The binder covered a surface of a bacterial peptidylprolyl isomerase where a hydrophobic patch of leucine, methionine, valine and phenylalanine side chains lay beside a short, serine-rich helix and a loop bearing tryptophan and proline. The starting design, an 82-residue minibinder, laid its second helix across this surface, with strand and loop residues reaching the edges. All structures and binding effects described here came from computation, and none was measured.

Target sequence: MRASHILLEHKMKWPPSKQRHHRSQDDAERTMLEVRSRIVDGESFSDLAQTYSDCSSRSDGGDLGRFSHGQMVRKFSDAAFALEVGELSNLVHTEFGVHLILRTE

Starting binder sequence: MIYKENIIIPMKDGEFILIEAYVKSKKLLKKVKAYKEELRRLQKEGEISGDAALMMMHAFLMENGIPFEAYDKEEAEKRLKQ

Folding the sequences together gives this model.
């Protein structure tokens, strides 16, 4: 499959990020719920990834490339592979932070 | 014996992440080195982003019970001089 993501870091000690925001898990969740609502209302996932994502893939609209089931951490992989092509996930929590996932292939 | 294996994951704009993995056996070290080369090949071929490679390597190390530390470019350059 291929997917894009938006990541909001909160308590993560890695990967190290110079773009890291000092935010609580609750703040990350609230922000991501707002971002998700904006996507559902028609705003571009790619534009919001460029604005909000803590990952370097933000410059490519959050594109991660292609991966197989089990290559990502379990929570991410399980959530991503439950999506239909074009579907947006609910909030997904990993050791990296809070994700939104959009399946693109 | 504990083997320190350095894994460099290229990111955007000349950035990279250094993962220092602490591997307890030569057998496991061979698996780490093989996966490192596989992910690097996928990055070079444009199949995965640096973020995906990082997430995949993290999952691999956790699944195999391999302790590690991660460092941004600034810290990594200091550590690689040693």
């Amino acid at each position: 499959m291929r997917a894009s993501h938006i990541l909001l870091e909160h308590k993560m000690k890695w990967p190290p990020s110079k773009q890291r925001h000092h935010r609580s898990q609750d703040d990350a969740e609230r922000t991501m719920l707002e971002v998700r609502s904006r996507i559902v209302d028609g705003e571009s996932f790619s534009d919001l990834a460029q604005t909000y994502s803590d990952c370097s893939s933000r410059s490519d609209g959050g594109d991660l490339g292609r991966f197989s089931h089990g290559q990502m951490v379990r929570k991410f992989s399980d959530a991503a592979f439950a999506l239909e092509v074009g579907e947006l996930s609910n909030l997904v929590h990993t050791e990296f932070g809070v994700h939104l996932i959009l399946r693109t292939e | 014996m504990i083997y320190k294996e350095n894994i460099i994951i290229p990111m955007k704009d000349g950035e990279f992440i250094l993962i220092e993995a602490y591997v307890k056996s030569k057998k496991l070290l061979k698996k780490v080195k093989a996966y490192k080369e596989e992910l690097r090949r996928l990055q070079k071929e444009g199949e995965i982003s640096g973020d995906a490679a990082l997430m995949m390597m993290h999952a691999f190390l956790m699944e195999n019970g391999i302790p590690f530390e991660a460092y941004d470019k600034e810290e990594a350059e200091k550590r690689l001089k040693q």

Each variant was made from the baseline, the best design up to that point, and compared with it.

## Variant 1: Asp51Gly

With Asp51Gly, in its second helix, the design was expected to be a much weaker binder. Asp51 had packed against the target's Cys55, Ser56 and Ser57, hydrogen bonding to the side chains and backbone of both serines. The glycine variant could not be placed reliably on the target. A carboxylate suits such a cluster of hydroxyl and amide groups, and removing it probably cost the helix a polar anchor. The starting design remained the baseline.

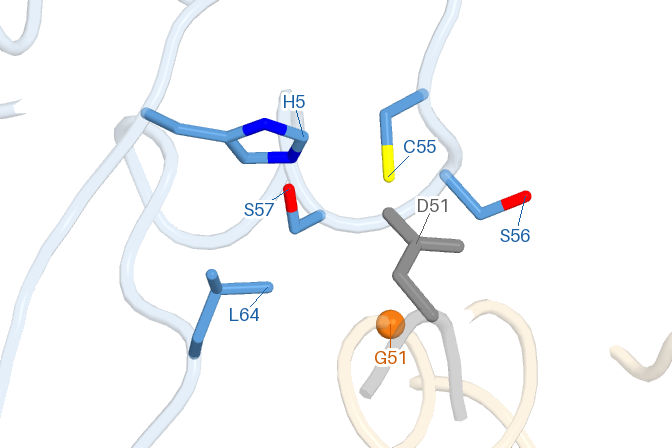
Asp51Gly is shown near target Cys55, Ser56 and Ser57, with the old side chain in gray, the new residue in orange and target residues in blue. These views use one predicted model apiece and draw its polar contacts as dashes; the text goes by what most predictions agree on, which may be fewer bonds.

## Variant 2: Met56Pro

Met56Pro was also expected to give a much weaker binder, and it was dropped. From the second helix, Met56 had rested on the target's Phe67, Gln71 and Met72, whereas the variant had no dependable binding pose. Proline lacks both the reach of methionine and the amide hydrogen that a helix needs, so lost packing and a distorted helix were both plausible causes.

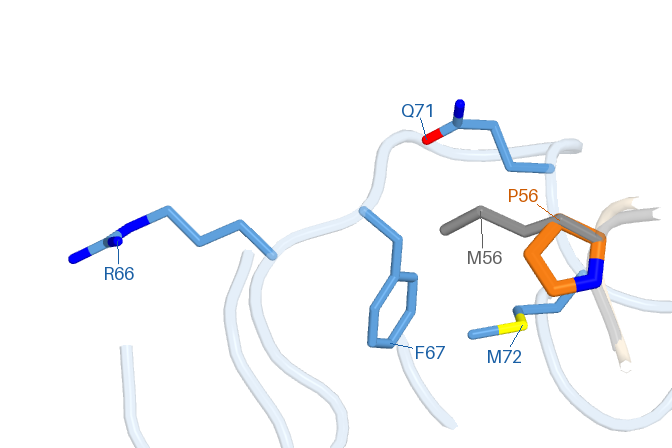
Met56Pro is laid onto the earlier design's pose, beside target Phe67, Gln71 and Met72.

## Variant 3: Met55Phe

The Met55Phe variant was expected to be a weaker binder and was not kept. Met55, on the same helix, had fitted among the target's Met72, Phe76 and Phe96. With phenylalanine there, the position of the binder became uncertain. Both side chains are hydrophobic, which suggested a problem of shape: a rigid ring may not settle where a flexible chain can.

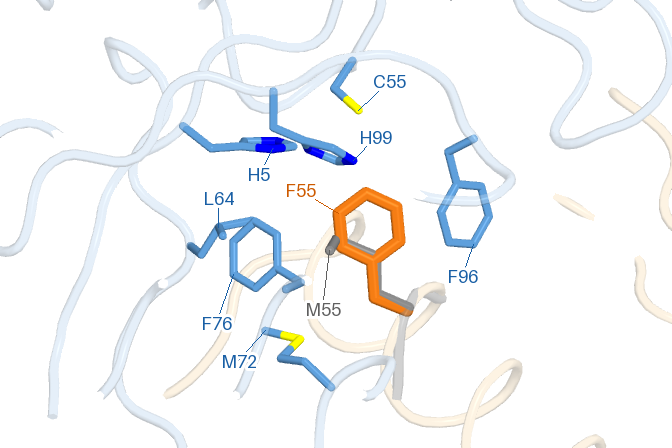
Met55Phe is shown with target Leu64, Met72, Phe76 and Phe96.

## Variant 4: Met11Lys

Replacing Met11 with lysine, in the first strand, left the design expected to bind about as well as before. Both side chains only grazed the target's Ser56. Elsewhere, binder Leu54 and His58 gained packing on target Phe96 and Val73, respectively, while binder Ser49 lost a hydrogen bond to the backbone of target Leu64. The new charge found no partner, and the baseline stood.

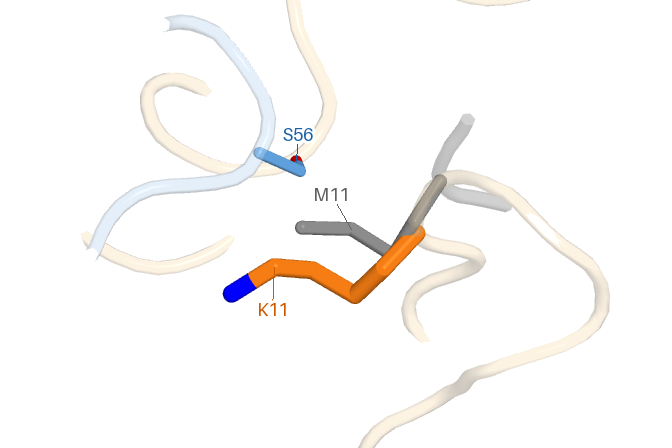
Met11Lys is shown next to target Ser56.

## Variant 5: Asp51His and Ala52Gly

Together, Asp51His and Ala52Gly made a design expected to be a much weaker binder. Asp51 had hydrogen bonded to the target's serines and Ala52 had packed on its Leu64, but no trustworthy pose emerged for the variant. Histidine is a poor mimic of a small carboxylate, and glycine removes a methyl group and tends to loosen a helix. Either could have been responsible, and both were discarded.

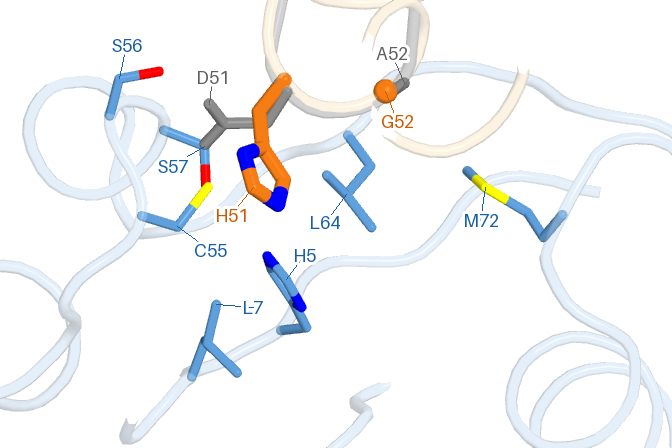
Asp51His and Ala52Gly are shown with target Cys55, Ser56, Ser57 and Leu64.

## Variant 6: Asp72Lys

Asp72Lys, in the loop after the binder's third strand, made little difference to predicted binding. Aspartate had packed on the target's Pro16, while lysine formed a salt bridge with its Glu9. Binder Leu54 again picked up target Phe96, but the salt bridge between binder Glu47 and target Arg66 disappeared. The gains and the loss may have cancelled, and the baseline did not change.

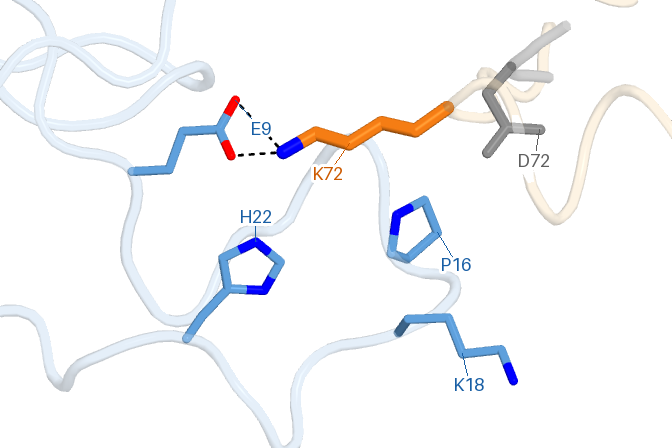
Asp72Lys is shown near target Glu9 and Pro16.

## Variant 7: Ala52Glu

A much weaker binder was expected from Ala52Glu, which was set aside. Alanine had sat against the target's Leu64, and with glutamate the complex could not be modelled with confidence. A larger, charged side chain probably had neither room nor a polar partner at this close hydrophobic contact.

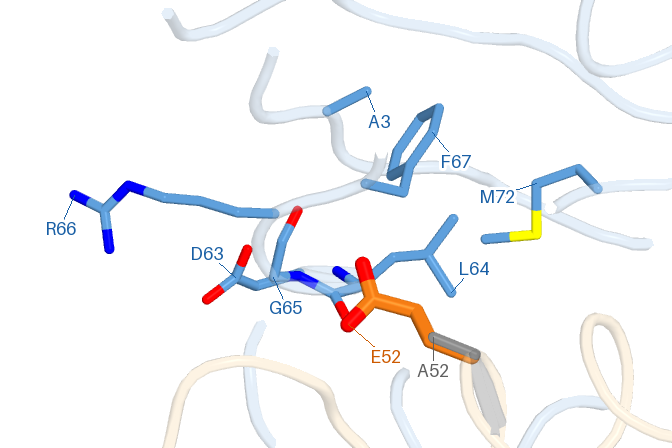
Ala52Glu is laid onto the earlier design's pose, near target Leu64, Gly65 and Arg66.

## Variant 8: Asp72Arg

The Asp72Arg variant was expected to be a stronger binder and became the baseline. In place of the aspartate's contact with target Pro16, arginine made a salt bridge to Glu9 and packed on Pro15 and Arg20, despite sharing the latter's charge. Binder Leu54 gained target Phe96, as it had in variants that brought no benefit.

Lysine had also reached Glu9, so positive charge alone did not explain the result. The broad guanidinium group may have fitted this loop better, and this time the binder's Glu47 kept its salt bridge to target Arg66.

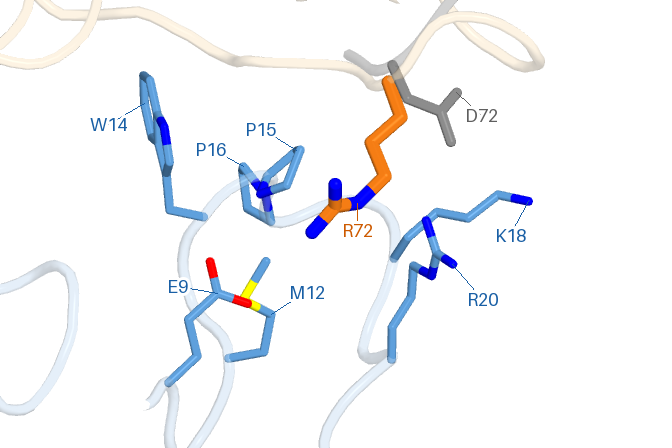
Asp72Arg is shown with target Glu9, Pro15, Pro16 and Arg20.

## Variant 9: Tyr71Leu

Tyr71Leu, in the third strand, was expected to make the design a weaker binder. Tyrosine had packed on the target's Ser17, but leucine made no consistent contact, probably because it was too short. The neighbouring binder Arg72 gained packing on target Lys18, which apparently did not compensate. Tyr71 was retained.

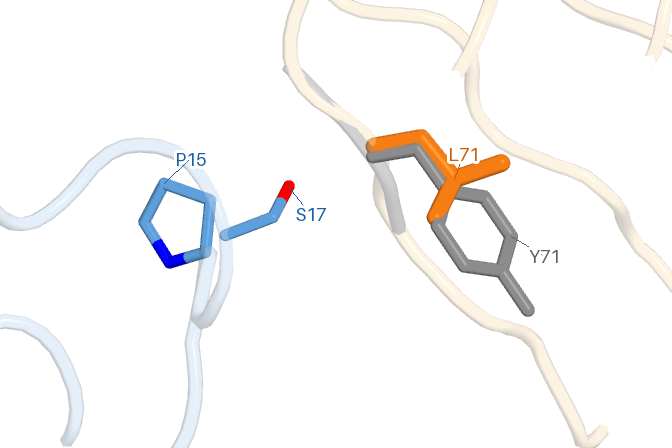
Tyr71Leu is shown beside target Pro15 and Ser17.

## Variant 10: Met11Gln

Met11Gln gave a design expected to be a stronger binder, and it was carried forward. In the baseline, Met11 packed on the target's Ser56; glutamine hydrogen bonded to it instead. Binder Asp51 rearranged as well, gaining a hydrogen bond to target His5 while losing those to Ser56 and to the Ser57 backbone. Since lysine at position 11 had changed little, the benefit seemed to lie in an amide that could pair with the serine, more than in polarity as such.

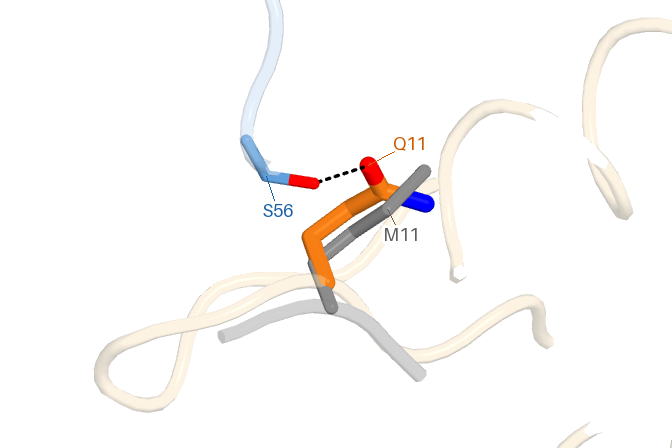
Met11Gln is shown next to target Ser56.

## Variant 11: Lys12Leu and Met62Gln

Combining Lys12Leu with Met62Gln produced what was expected to be a stronger binder, and both entered the baseline. Lys12, in the first strand, had packed on the target's Ser56 and formed a salt bridge with Asp60. Leucine gave up that bridge but lay more broadly along the target's short helix, against Ser56, Arg58 and Ser59. Position 62, in the binder's second helix, only brushed target Glu95 before and after.

Binder Asp51 recovered hydrogen bonding to target Ser56, and binder Ser49 gained packing on Ser57, while binder Glu47 lost its backbone hydrogen bond to Arg66. The visible changes centred near Leu12, but neither replacement was tested alone, so the credit could not be divided.

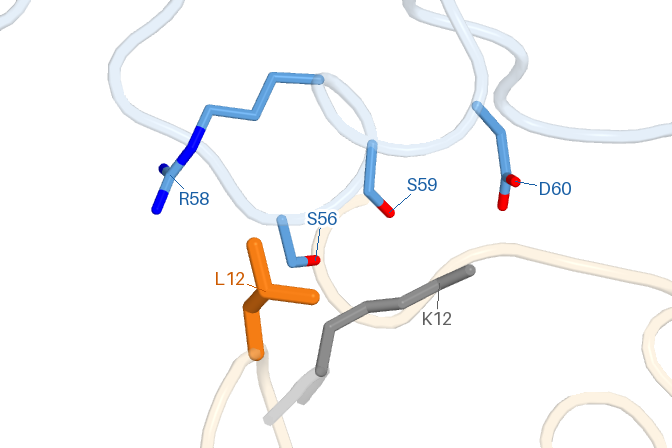
Lys12Leu is shown with target Ser56, Arg58, Ser59 and Asp60.

## Variant 12: Tyr35Phe and Arg72Lys

The pair Tyr35Phe and Arg72Lys was expected to yield a much weaker binder and was not adopted. Tyr35, in the first helix, had made marginal contact with the target's Gln71, and phenylalanine made none that lasted. Lys72 preserved the salt bridge to target Glu9 but packed on Pro16 and Gln19, whereas arginine in this baseline lay on Ser17. The result agreed with the earlier preference for arginine, though these modest changes did not account for its size, and the lost tyrosine hydroxyl may also have mattered.

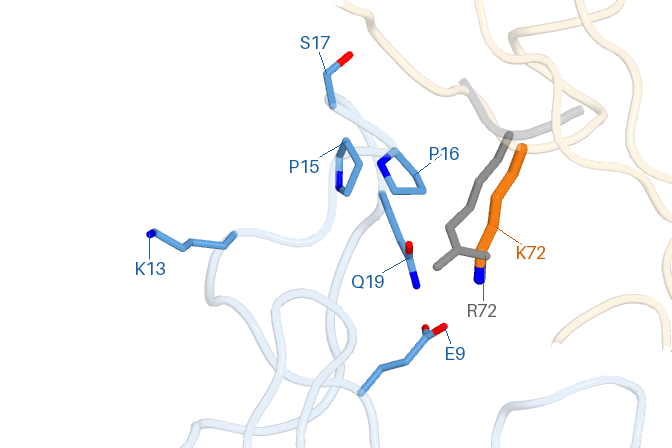
Arg72Lys is shown with target Glu9, Pro16, Ser17 and Gln19.

## Variant 13: Met55Ile

With Met55Ile the design was expected to be a much weaker binder, so methionine stayed. In the baseline it touched the target's Leu64, Met72, Phe76 and Phe96. Isoleucine kept Met72 and Phe96 and added Val73, but no longer reached Leu64 or Phe76; binder Leu12 also lost target Ser59. Taken with the phenylalanine result, this suggested that the site favored a long, unbranched, flexible side chain.

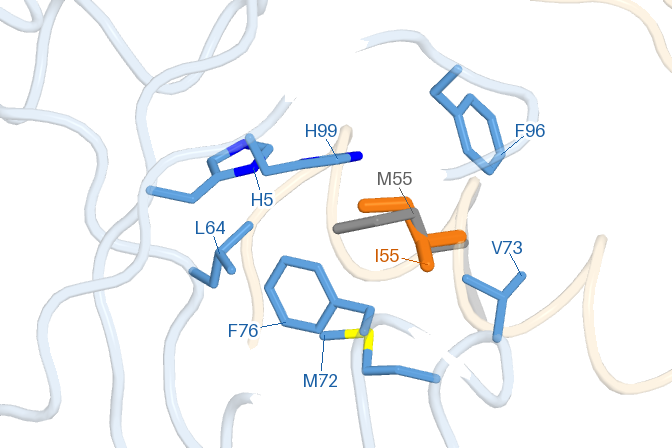
Met55Ile is shown among target Leu64, Met72, Val73, Phe76 and Phe96.

## Variant 14: Ile48Glu and Glu74Asn

Ile48Glu with Glu74Asn was expected to be a much weaker binder, and neither replacement was kept. Ile48, in the loop before the second helix, had only skimmed the target's Leu64, Gly65 and Arg66, while Glu74, in the third helix, had no regular target contact. The variant lacked a convincing pose. Such slight contacts did not explain the loss, although a charge at position 48 might have unsettled the loop that presented binder Ser49.

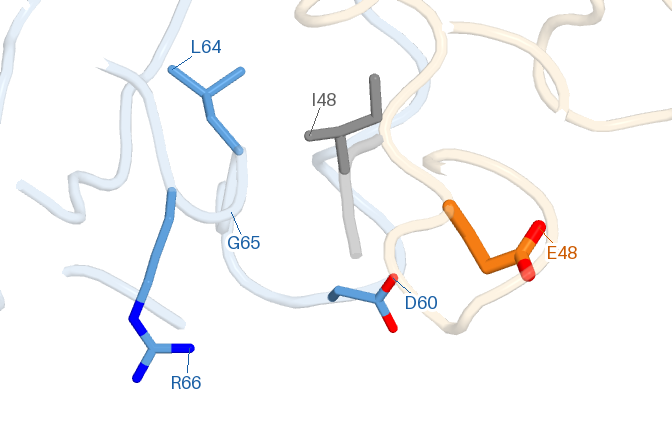
Ile48Glu is laid onto the earlier design's pose, near target Leu64, Gly65 and Arg66.

## Variant 15: Lys44Glu and Ala70Asp

After Lys44Glu and Ala70Asp, the design was expected to be neither a stronger nor a weaker binder, and the baseline was unchanged. Position 44, in the first helix, had no steady contact with either side chain. Asp70, in the third strand, packed on the target's Trp14 as alanine had. Binder Leu54 and His58 lost contact with Trp14, His58 also lost target Val73, and binder Arg72 gained a hydrogen bond to the backbone of target Lys18. This edge of the interface appeared to tolerate some rearrangement.

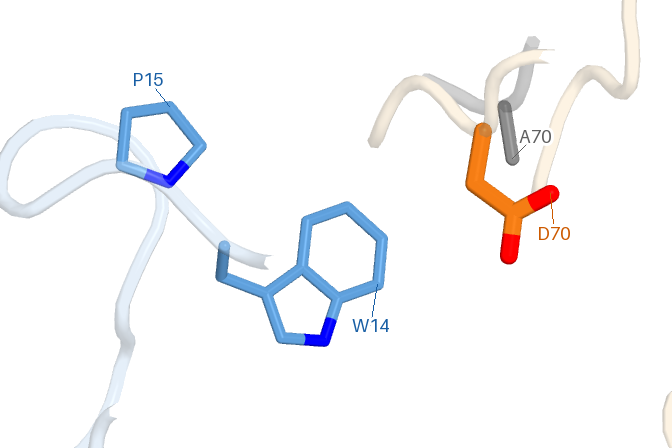
Ala70Asp is shown beside target Trp14 and Pro15.

## Variant 16: Met1Gln

Met1Gln, at the binder's N terminus, was expected to give a much weaker binder and was rejected. Neither residue made steady contact with the target, yet the pose shifted. Binder Gln11 lost its hydrogen bond to target Ser56, and Leu12 lost its packing on Ser56 and Ser59. Binder Glu47 regained its backbone hydrogen bond to target Arg66, and binder Phe68 met target Glu95 and Phe96. The first strand's loosened hold may have caused the decline, but the contacts did not reveal why a distant replacement moved it.

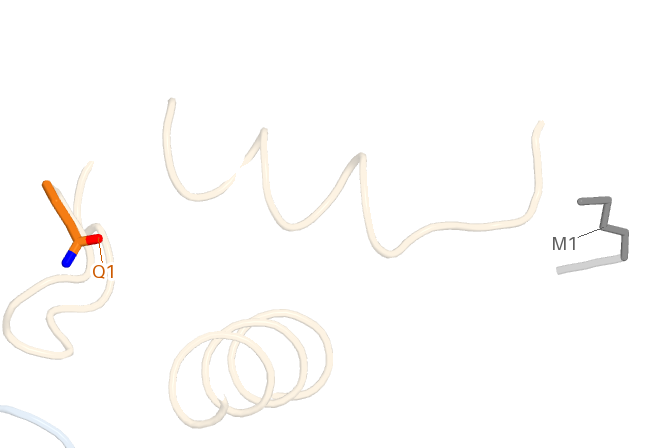
Met1Gln is shown with the old binder laid onto the new pose, and no target residue is close enough to be drawn.

## The resulting design

The best design was variant 11, carrying Met11Gln, Lys12Leu, Met62Gln and Asp72Arg. It was expected to be a much stronger binder than the starting design, and its interface was predicted with confidence.

Final binder sequence: MIYKENIIIPQLDGEFILIEAYVKSKKLLKKVKAYKEELRRLQKEGEISGDAALMMMHAFLQENGIPFEAYRKEEAEKRLKQ

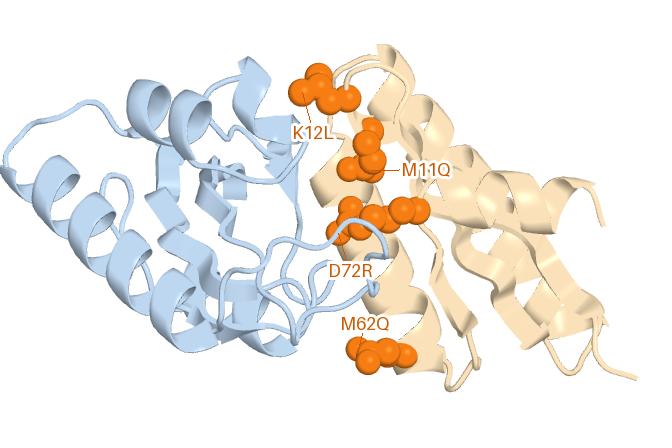
The whole final complex is shown with the target in pale blue, the binder in pale orange and the side chains that differ from the start as orange spheres.

## What the predictions favored

The binder's second helix carried the centre of the interface. The predictions favored a small carboxylate at position 51 for the target's His5, Ser56 and Ser57, and a small nonpolar residue at 52 against Leu64. They favored flexible methionine at 55, reaching Leu64, Met72, Phe76 and Phe96, and retained Met56 over Phe67, Gln71 and Met72. Binder Ser49, Leu54, His58, Ala59 and Phe68 added contacts, but were never varied.

At the edges, the favored choices were an amide at position 11 for target Ser56, tyrosine at 71 near Ser17, and arginine at 72 for Glu9. Leucine at 12 fitted along the target's short helix, though it was tested only alongside Gln62.

The replacements to avoid were glycine at 51, a large charged residue at 52, an aromatic or β-branched residue at 55, proline at 56 and leucine at 71. Residues with little or no target contact also called for caution, since replacing even Met1 sharply lowered predicted binding.